The starting design is a nanobody modelled against a short-chain dehydrogenase/reductase (SDR) from Pseudomonadota. It sits with all three CDRs and part of its framework against a stretch of target loop and the helix that follows. All structures and binding outcomes here come from computation, with nothing measured.

Target sequence: MKAELAQMVPQGNGVIVNCSSIGGLVGSPGRSAYSASKHAVIGLTKSAAHEYAAQGIRINAICPGLFKTPMFEEVTRHYDPEIVKRMLTRAPIGRFGEPSEIAGAVLWLCSPASTYMIGHALAVDGGFLSR

Starting nanobody: QVQLQESGGGLVQAGGSLRLSCAASGSTLIFYNDGWYRQAPGKEREFVAAIFLRVLTFYADSVKGRFTISRDNAKNTVYLQMNSLKPEDTAVYYCAVEDLLNLDPLYWGQGTQVTVSS

Co-folded model of the target and the binder:
Amino acid sequence: MKAELAQMVPQGNGVIVNCSSIGGLVGSPGRSAYSASKHAVIGLTKSAAHEYAAQGIRINAICPGLFKTPMFEEVTRHYDPEIVKRMLTRAPIGRFGEPSEIAGAVLWLCSPASTYMIGHALAVDGGFLSR
Amino acid sequence: QVQLQESGGGLVQAGGSLRLSCAASGSTLIFYNDGWYRQAPGKEREFVAAIFLRVLTFYADSVKGRFTISRDNAKNTVYLQMNSLKPEDTAVYYCAVEDLLNLDPLYWGQGTQVTVSS
Repeated sequence: MKAELAQMVPQGNGVIVNCSSIGGLVGSPGRSAYSASKHAVIGLTKSAAHEYAAQGIRINAICPGLFKTPMFEEVTRHYDPEIVKRMLTRAPIGRFGEPSEIAGAVLWLCSPASTYMIGHALAVDGGFLSR
Repeated sequence: QVQLQESGGGLVQAGGSLRLSCAASGSTLIFYNDGWYRQAPGKEREFVAAIFLRVLTFYADSVKGRFTISRDNAKNTVYLQMNSLKPEDTAVYYCAVEDLLNLDPLYWGQGTQVTVSS
């Protein structure tokens, strides 16, 4: 957050998209102490978005689900295939996301098509959180 | 330049405990997936533990029940608590982090030596 603001603030406008996982949206009340870290990105996004909106700076967060990444592919290749299958079925779309699908959401949040979005945490998760 | 910095390694007696941590320096990485790997001399680097989606944990069979991966989202730091250490756990331990917003998302730390004496 701080580094992104330092990069964009000199012009008095800009768009910031923070990245948090879908774990940042669900919270875990009662099972674990409420963690400042679970709300760190989302809470900072909302607070900073409120603070800077009048200055023409839009701040939102993106919250990806499971995407095909090098670490994901390596770990799941060495792990029980049944565990991988259970991970896959947690998202109703029935597949992992492709990197282009998260890039598109970021581009939209940075574009004029989303100028009324302030302090939002956008899930890109194949339906994982809507269950 | 972005650098991951592991800390907490060292020499420990068998049965002892260590806690490794990994944080970025130089610039901000967004930790999408986090992992710990290790490499003993003369062996290939092997998976130890990972967190996906900041909530889904995975462990190699050799460390289940003894090691716990966790993270502090406020500090953007990932940890590996290593209990009941064995001489077989001796290795250089590497933090691995994926930042999904980069073309090449996978980043590695410099490594920290863990030595378990019998």

Residues are numbered sequentially along each chain, without an antibody numbering scheme. In CDR1, Tyr32 lies against target Pro64, Phe67 and Thr69 and hydrogen-bonds to the backbone of Gly65 and Phe67. In CDR2, Phe52 covers target Met71, Phe72 and Val75, while Leu53 and Arg54 sit by target Ser21. In CDR3, Glu98 hydrogen-bonds to target Thr69 and the Met71 backbone, and Leu100 meets target Pro64, Phe67 and Ile102. Framework residues Tyr37 and Phe47 rest on the target helix at Glu74 and Val75. Each mutant below is built on the best design so far, the incumbent, and compared with it.

The first mutant combines G35S in CDR1 with E98S in CDR3, and is predicted to be strongly deleterious. Binder Gly35 only grazes target Met71, whereas Glu98 packs against and hydrogen-bonds with both Thr69 and Met71. The mutant has no reliable pose. Serine may be too short to replace the glutamate, or may crowd the space that glycine leaves, and the pair cannot tell us which.

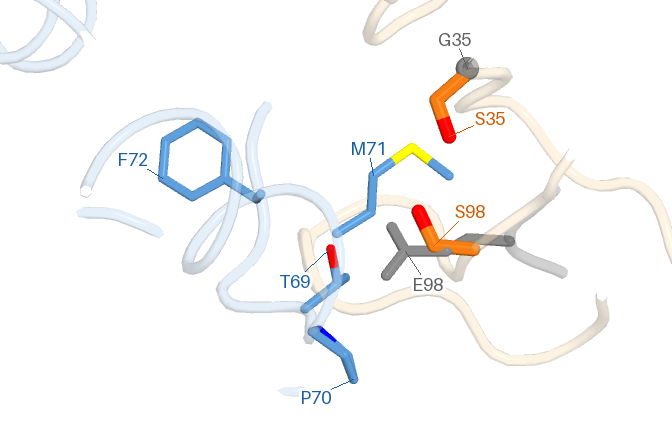
E98S and G35S laid onto the earlier pose near target Thr69, Pro70, Met71 and Phe72, with old side chains gray, new ones orange and target residues blue. These views use one predicted model apiece and draw its polar contacts as dashes; the text goes by what most predictions agree on, which may be fewer bonds.

With N33L in CDR1, the modelled interaction gets much weaker. Binder Asn33 makes only glancing contact with target Thr69 and Met71, yet with leucine no convincing complex forms. The contacts do not explain so large an effect, though a small polar side chain may help shape the loop beside Tyr32.

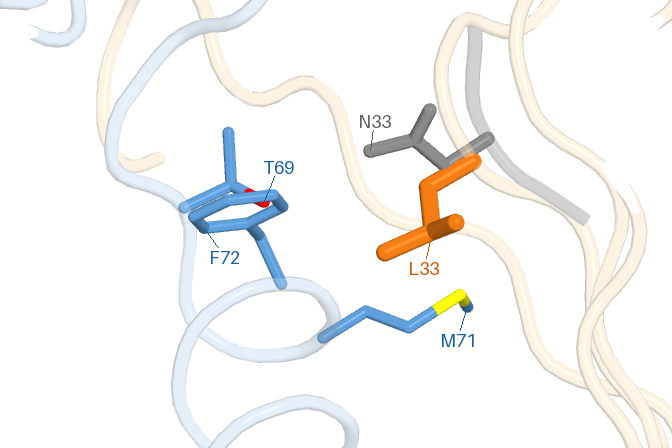
N33L laid onto the earlier pose, beside target Thr69, Met71 and Phe72.

F31R, also in CDR1, is predicted to be beneficial. Binder Phe31 has no consistent target contact, and the arginine merely brushes target Cys19. The gains appear elsewhere: binder Ala50 now packs against target Met71, and Arg54 hydrogen-bonds to the Cys19 backbone. Replacing an unused hydrophobic ring with a solvent-friendly side chain may let the loops settle better, an indirect effect. This mutant becomes the incumbent.

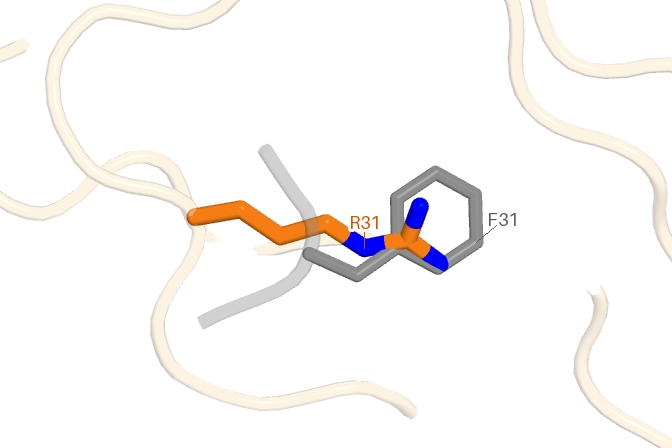
F31R, with the old binder laid onto the new pose and no target residue close enough to draw.

Pairing Y32M in CDR1 with F52W in CDR2 is expected to hurt badly. Both original rings are well engaged, Tyr32 with the target loop from Pro64 to Thr69 and Phe52 with target Met71, Phe72 and Val75. The mutant cannot be placed with any confidence. Methionine lacks tyrosine's ring and hydroxyl, and tryptophan needs more room than phenylalanine, so either could be responsible.

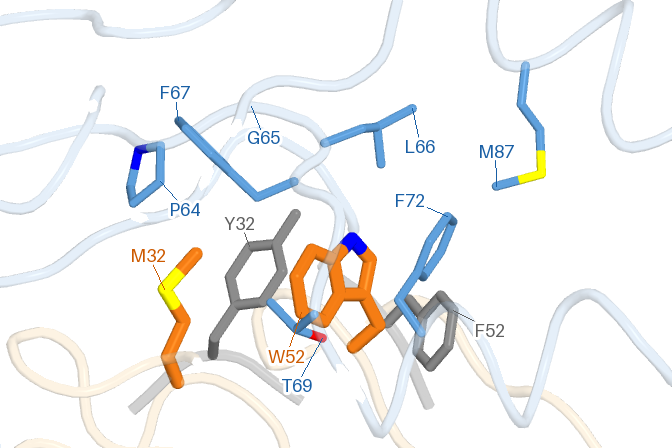
Y32M and F52W among target Pro64, Gly65, Leu66, Phe67, Thr69, Phe72 and Met87.

The modelled interaction gets stronger with L53Y in CDR2 plus P105R in CDR3. Binder Leu53 packs against target Ser21, Gly65 and Leu66. Tyrosine keeps the Ser21 and Leu66 packing and adds hydrogen bonds to the backbone of Gly65 and Leu66, something a leucine side chain cannot do. Arg105, meanwhile, largely gives up proline's contact with target Pro70. Binder Ile30, Leu103 and Asp104 gain packing on target Val17, Phe67 and Pro99, respectively. The credit could lie with the new hydrogen bonds or with a freer CDR3, and both mutations go into the new incumbent.

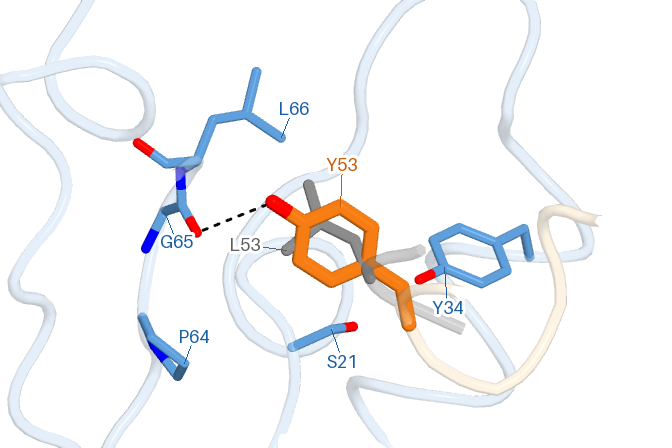
L53Y beside target Ser21, Tyr34, Pro64, Gly65 and Leu66.

F52M in CDR2 is predicted to be neutral. Methionine covers the same target residues as the ring it replaces: Met71, Phe72 and Val75. Binder Asn33 and Arg54 pick up packing on target Met71 and Cys19, while Tyr53 loses its hydrogen bond to target Gly65. This patch seems to need hydrophobic coverage without insisting on an aromatic ring. The incumbent keeps Phe52.

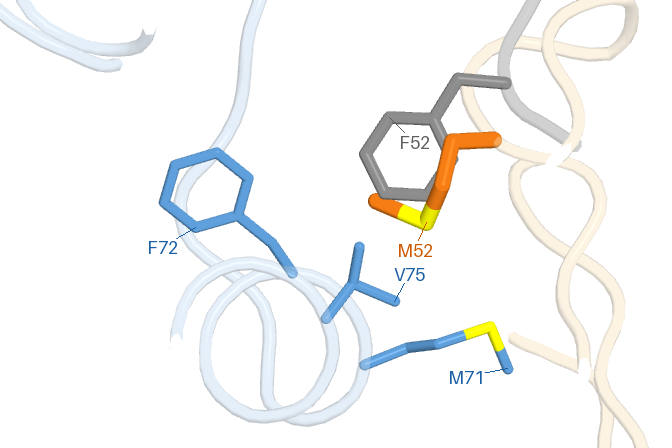
F52M against target Met71, Phe72 and Val75.

L29R in CDR1 leaves the modelled interaction about the same. Leucine and arginine alike only skim target Val9, and the loss of binder Arg54's hydrogen bond to the target Cys19 backbone has little apparent cost. Tolerance of such different side chains suggests a peripheral position. The mutation is not kept.

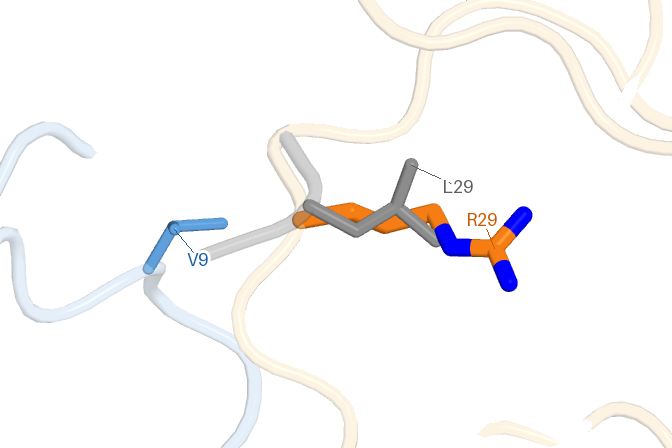
L29R near target Val9.

D34L in CDR1 is predicted to be severely deleterious. Binder Asp34 hardly meets target Met71, but the leucine mutant has no dependable binding pose. Direct contacts offer no explanation, so the aspartate may matter for the nanobody's own conformation.

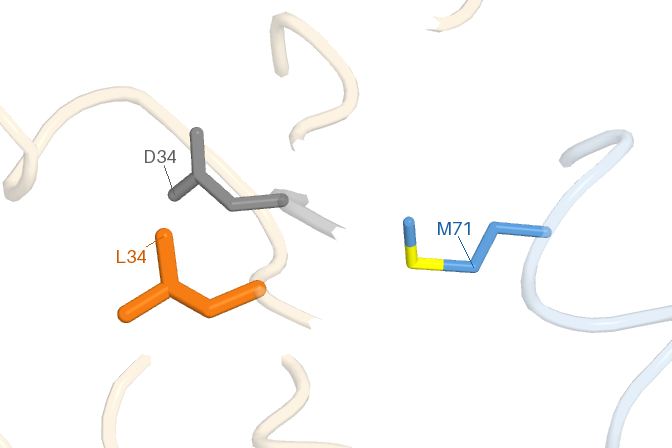
D34L near target Met71.

Combining D34N in CDR1 with D104S in CDR3 also makes the modelled interaction far weaker. In the incumbent, Asp34 lightly touches target Met71 and Asp104 rests on target Pro99, and the mutant again fails to dock convincingly. Asparagine keeps aspartate's size but drops its charge. Alongside D34L, that hints at a need for the carboxylate at position 34, although D104S could account for this result.

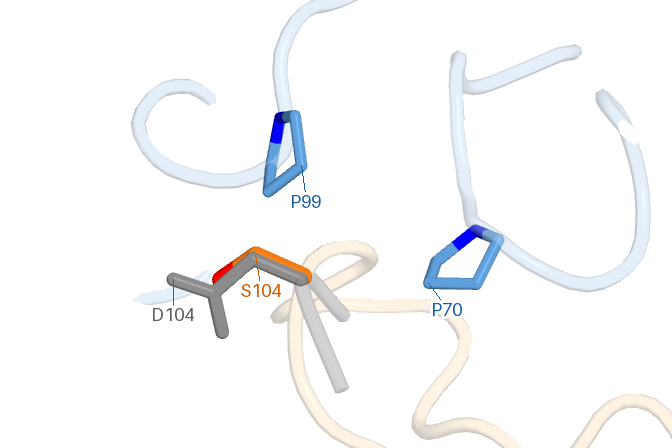
D104S laid onto the earlier pose, near target Pro70 and Pro99.

R54T in CDR2 together with L103Y in CDR3 is expected to hurt. Threonine loses the arginine's hydrogen bond to the target Cys19 backbone and just grazes Ser21. Binder Leu103 nestles among target Phe67, Thr69, Pro99 and Ile102, whereas tyrosine keeps only Pro99 of these and lies on Ser100 and Ala103 instead. Binder Ile30, Leu100 and Asp104 also lose packing. The larger ring may fit the leucine's niche poorly and displace CDR3, but its effect is not separated from that of R54T.

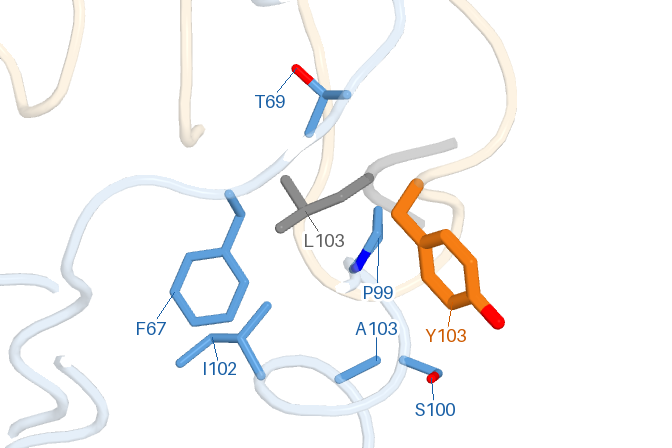
L103Y among target Phe67, Thr69, Pro99, Ser100, Ile102 and Ala103.

For F58I in CDR2, the prediction is neutral. Isoleucine packs against target Val75 and Tyr79 just as phenylalanine does. Nearby contacts are reshuffled: binder Phe47 trades target Glu74 and His78 for Tyr79, Tyr37 gains target Met71, Asn33 hydrogen-bonds to target Thr69, and Ile30 leaves target Val17. A smaller hydrophobic side chain apparently suffices here, though with no advantage, so Phe58 stays.

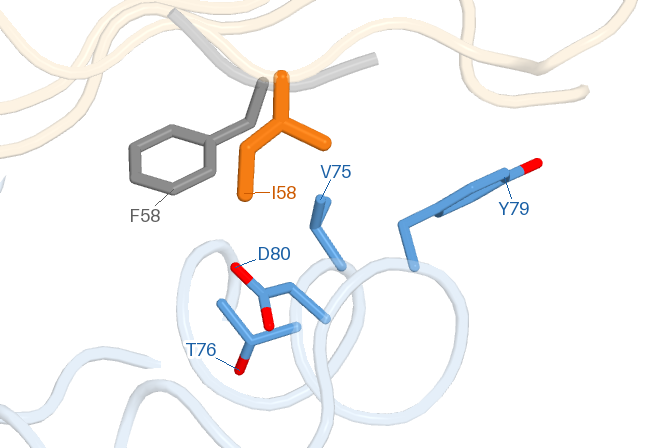
F58I beside target Val75, Thr76, Tyr79 and Asp80.

The triple mutant Y53L, R54N and L106Q, spanning CDR2 and CDR3, is predicted to be beneficial. Position 53 returns to leucine, giving up its backbone hydrogen bonds and keeping only the packing on target Leu66. Asn54 hydrogen-bonds to the backbone of target Glu4, where arginine bonded to Cys19. Gln106 retains leucine's contact with target Pro70 but not Met71, and binder Ile30 loses target Val17.

Those losses make the gain hard to explain from contacts, and no single mutation can claim it. Tyr53's hydrogen bonds are evidently dispensable in this setting. All three mutations pass into the new incumbent.

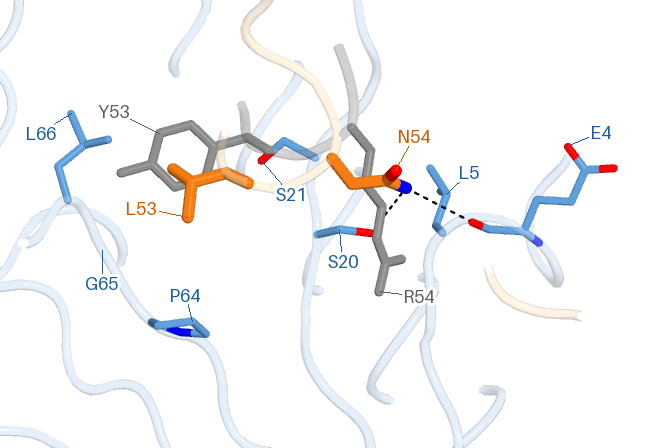
Y53L and R54N near target Glu4, Leu5, Ser20, Ser21, Pro64, Gly65 and Leu66.

R31H in CDR1, with E98W and L100Y in CDR3, is expected to hurt greatly. By now binder Arg31 packs on target Gln7 and uses its own backbone to hydrogen-bond with Gln7 and Asn18. Glu98 still holds target Thr69 and Met71, and Leu100 sits against target Pro64, Ile102 and Val106. No credible pose emerges for the mutant. Two bulky rings in closely packed CDR3 positions could cause crowding, but the histidine cannot be ruled out.

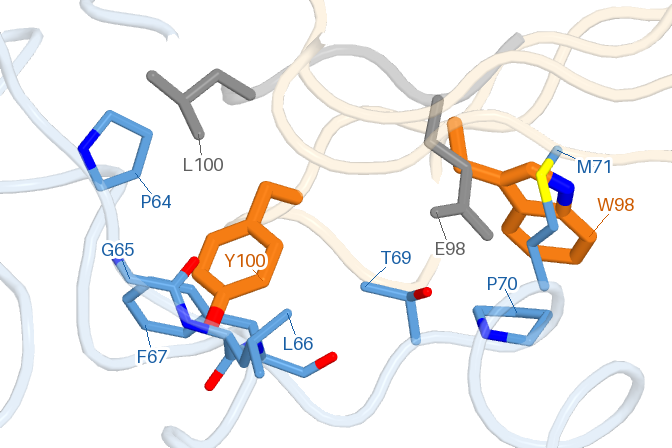
L100Y and E98W laid onto the earlier pose, along target Pro64, Gly65, Leu66, Phe67, Thr69, Pro70 and Met71.

With E98Y alone, the modelled interaction gets weaker. Tyrosine packs on target Thr69, Pro70 and Met71 and preserves the hydrogen bond to the Met71 backbone, but loses glutamate's bond to Thr69. Binder Tyr37 and Gln106 also come away from target Glu74 and Pro70. Extra ring surface seems a poor trade for a carboxylate that can accept hydrogen bonds from both target residues. That reading also fits the serine and tryptophan mutants, though they carry other changes.

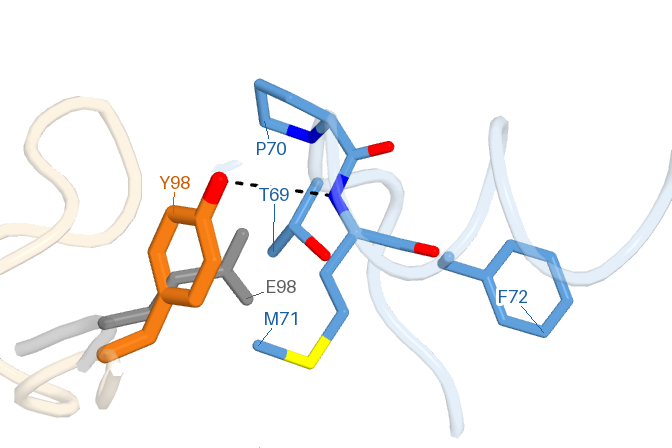
E98Y against target Thr69, Pro70, Met71 and Phe72.

Y32R in CDR1 is predicted to be highly deleterious. Tyrosine's packing on target Pro64, Phe67 and Thr69 disappears, along with its hydrogen bonds to the Gly65 and Phe67 backbone, and arginine finds no lasting contact. The pose shifts: binder Ile30 and Arg31 lose target Val9 and Gln7, while Leu56 picks up target Leu66. This single mutation points to Tyr32 as an anchor, probably because it combines a rigid packing surface with hydrogen bonding. The earlier result with methionine is consistent with that.

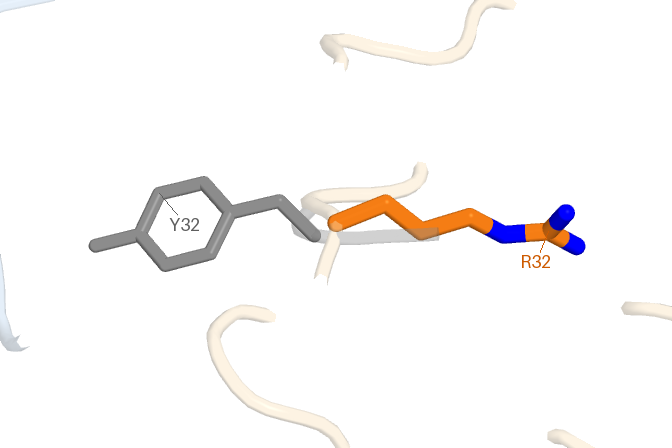
Y32R, with the old binder laid onto the new pose and no target residue near enough to show.

N102D in CDR3 is expected neither to help nor to hurt. Neither asparagine nor aspartate makes steady contact with the target, so the added charge probably faces solvent. The incumbent is unchanged.

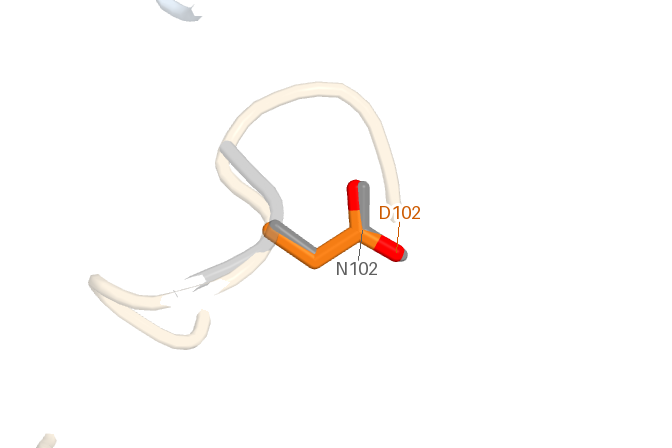
N102D, with no target residue within drawing distance.

N102D combined with Q106L, also in CDR3, is likewise predicted to be neutral. Binder Asp102 remains clear of the target, Leu106 packs on target Met71 where glutamine packs on Pro70, and Asn54 loses its hydrogen bond to target Glu4. Since N102D is neutral alone, position 106 seems to accept either residue. That argues against L106Q being the main source of the earlier triple mutant's gain. Neither mutation is kept.

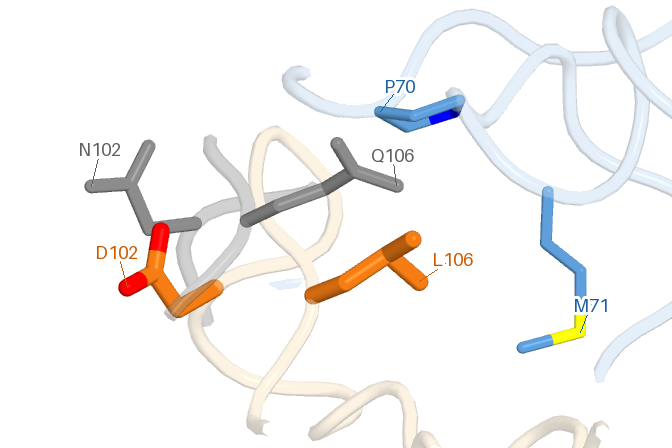
Q106L and N102D, with target Pro70 and Met71.

The best design overall is therefore the incumbent produced by Y53L, R54N and L106Q. It differs from the start by F31R, R54N, P105R and L106Q, since position 53 ends where it began. Its predicted binding is far better than the starting design's, though the modelled interface carries only moderate confidence.

Final nanobody: QVQLQESGGGLVQAGGSLRLSCAASGSTLIRYNDGWYRQAPGKEREFVAAIFLNVLTFYADSVKGRFTISRDNAKNTVYLQMNSLKPEDTAVYYCAVEDLLNLDRQYWGQGTQVTVSS

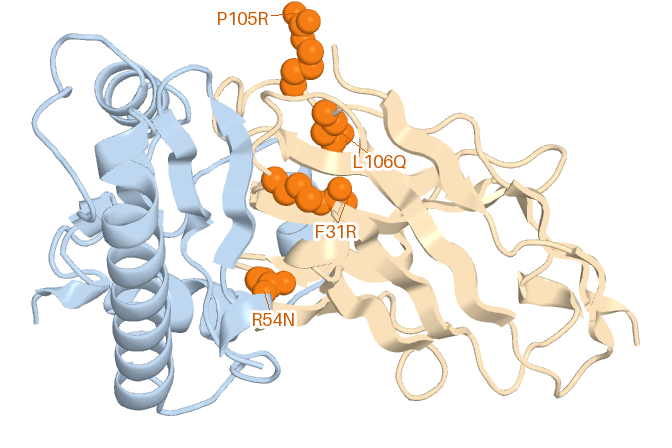
The final complex, with the target pale blue, the binder pale orange and side chains that differ from the start as orange spheres.

For this target, the predictions favor a binder that grips the loop from Pro64 to Met71 with both packing and hydrogen bonds. The clearest requirements are tyrosine at binder position 32 and glutamate at 98. Around them, hydrophobic side chains cover the adjoining target helix: phenylalanine or methionine at binder position 52, and phenylalanine or isoleucine at 58. Leucines at binder positions 100 and 103 suit the nonpolar surface around target Ile102, although the evidence against larger rings there comes only from combined mutations.

The predictions also favor keeping binder Asn33 and Asp34 despite their sparse contacts, and they prefer arginine to phenylalanine at 31. Binder positions 29, 102 and 106 tolerate the alternatives tried. The changes to avoid are replacing Tyr32 or Glu98, putting leucine at 33 or 34 and, more tentatively, crowding the center of CDR3 with aromatic side chains.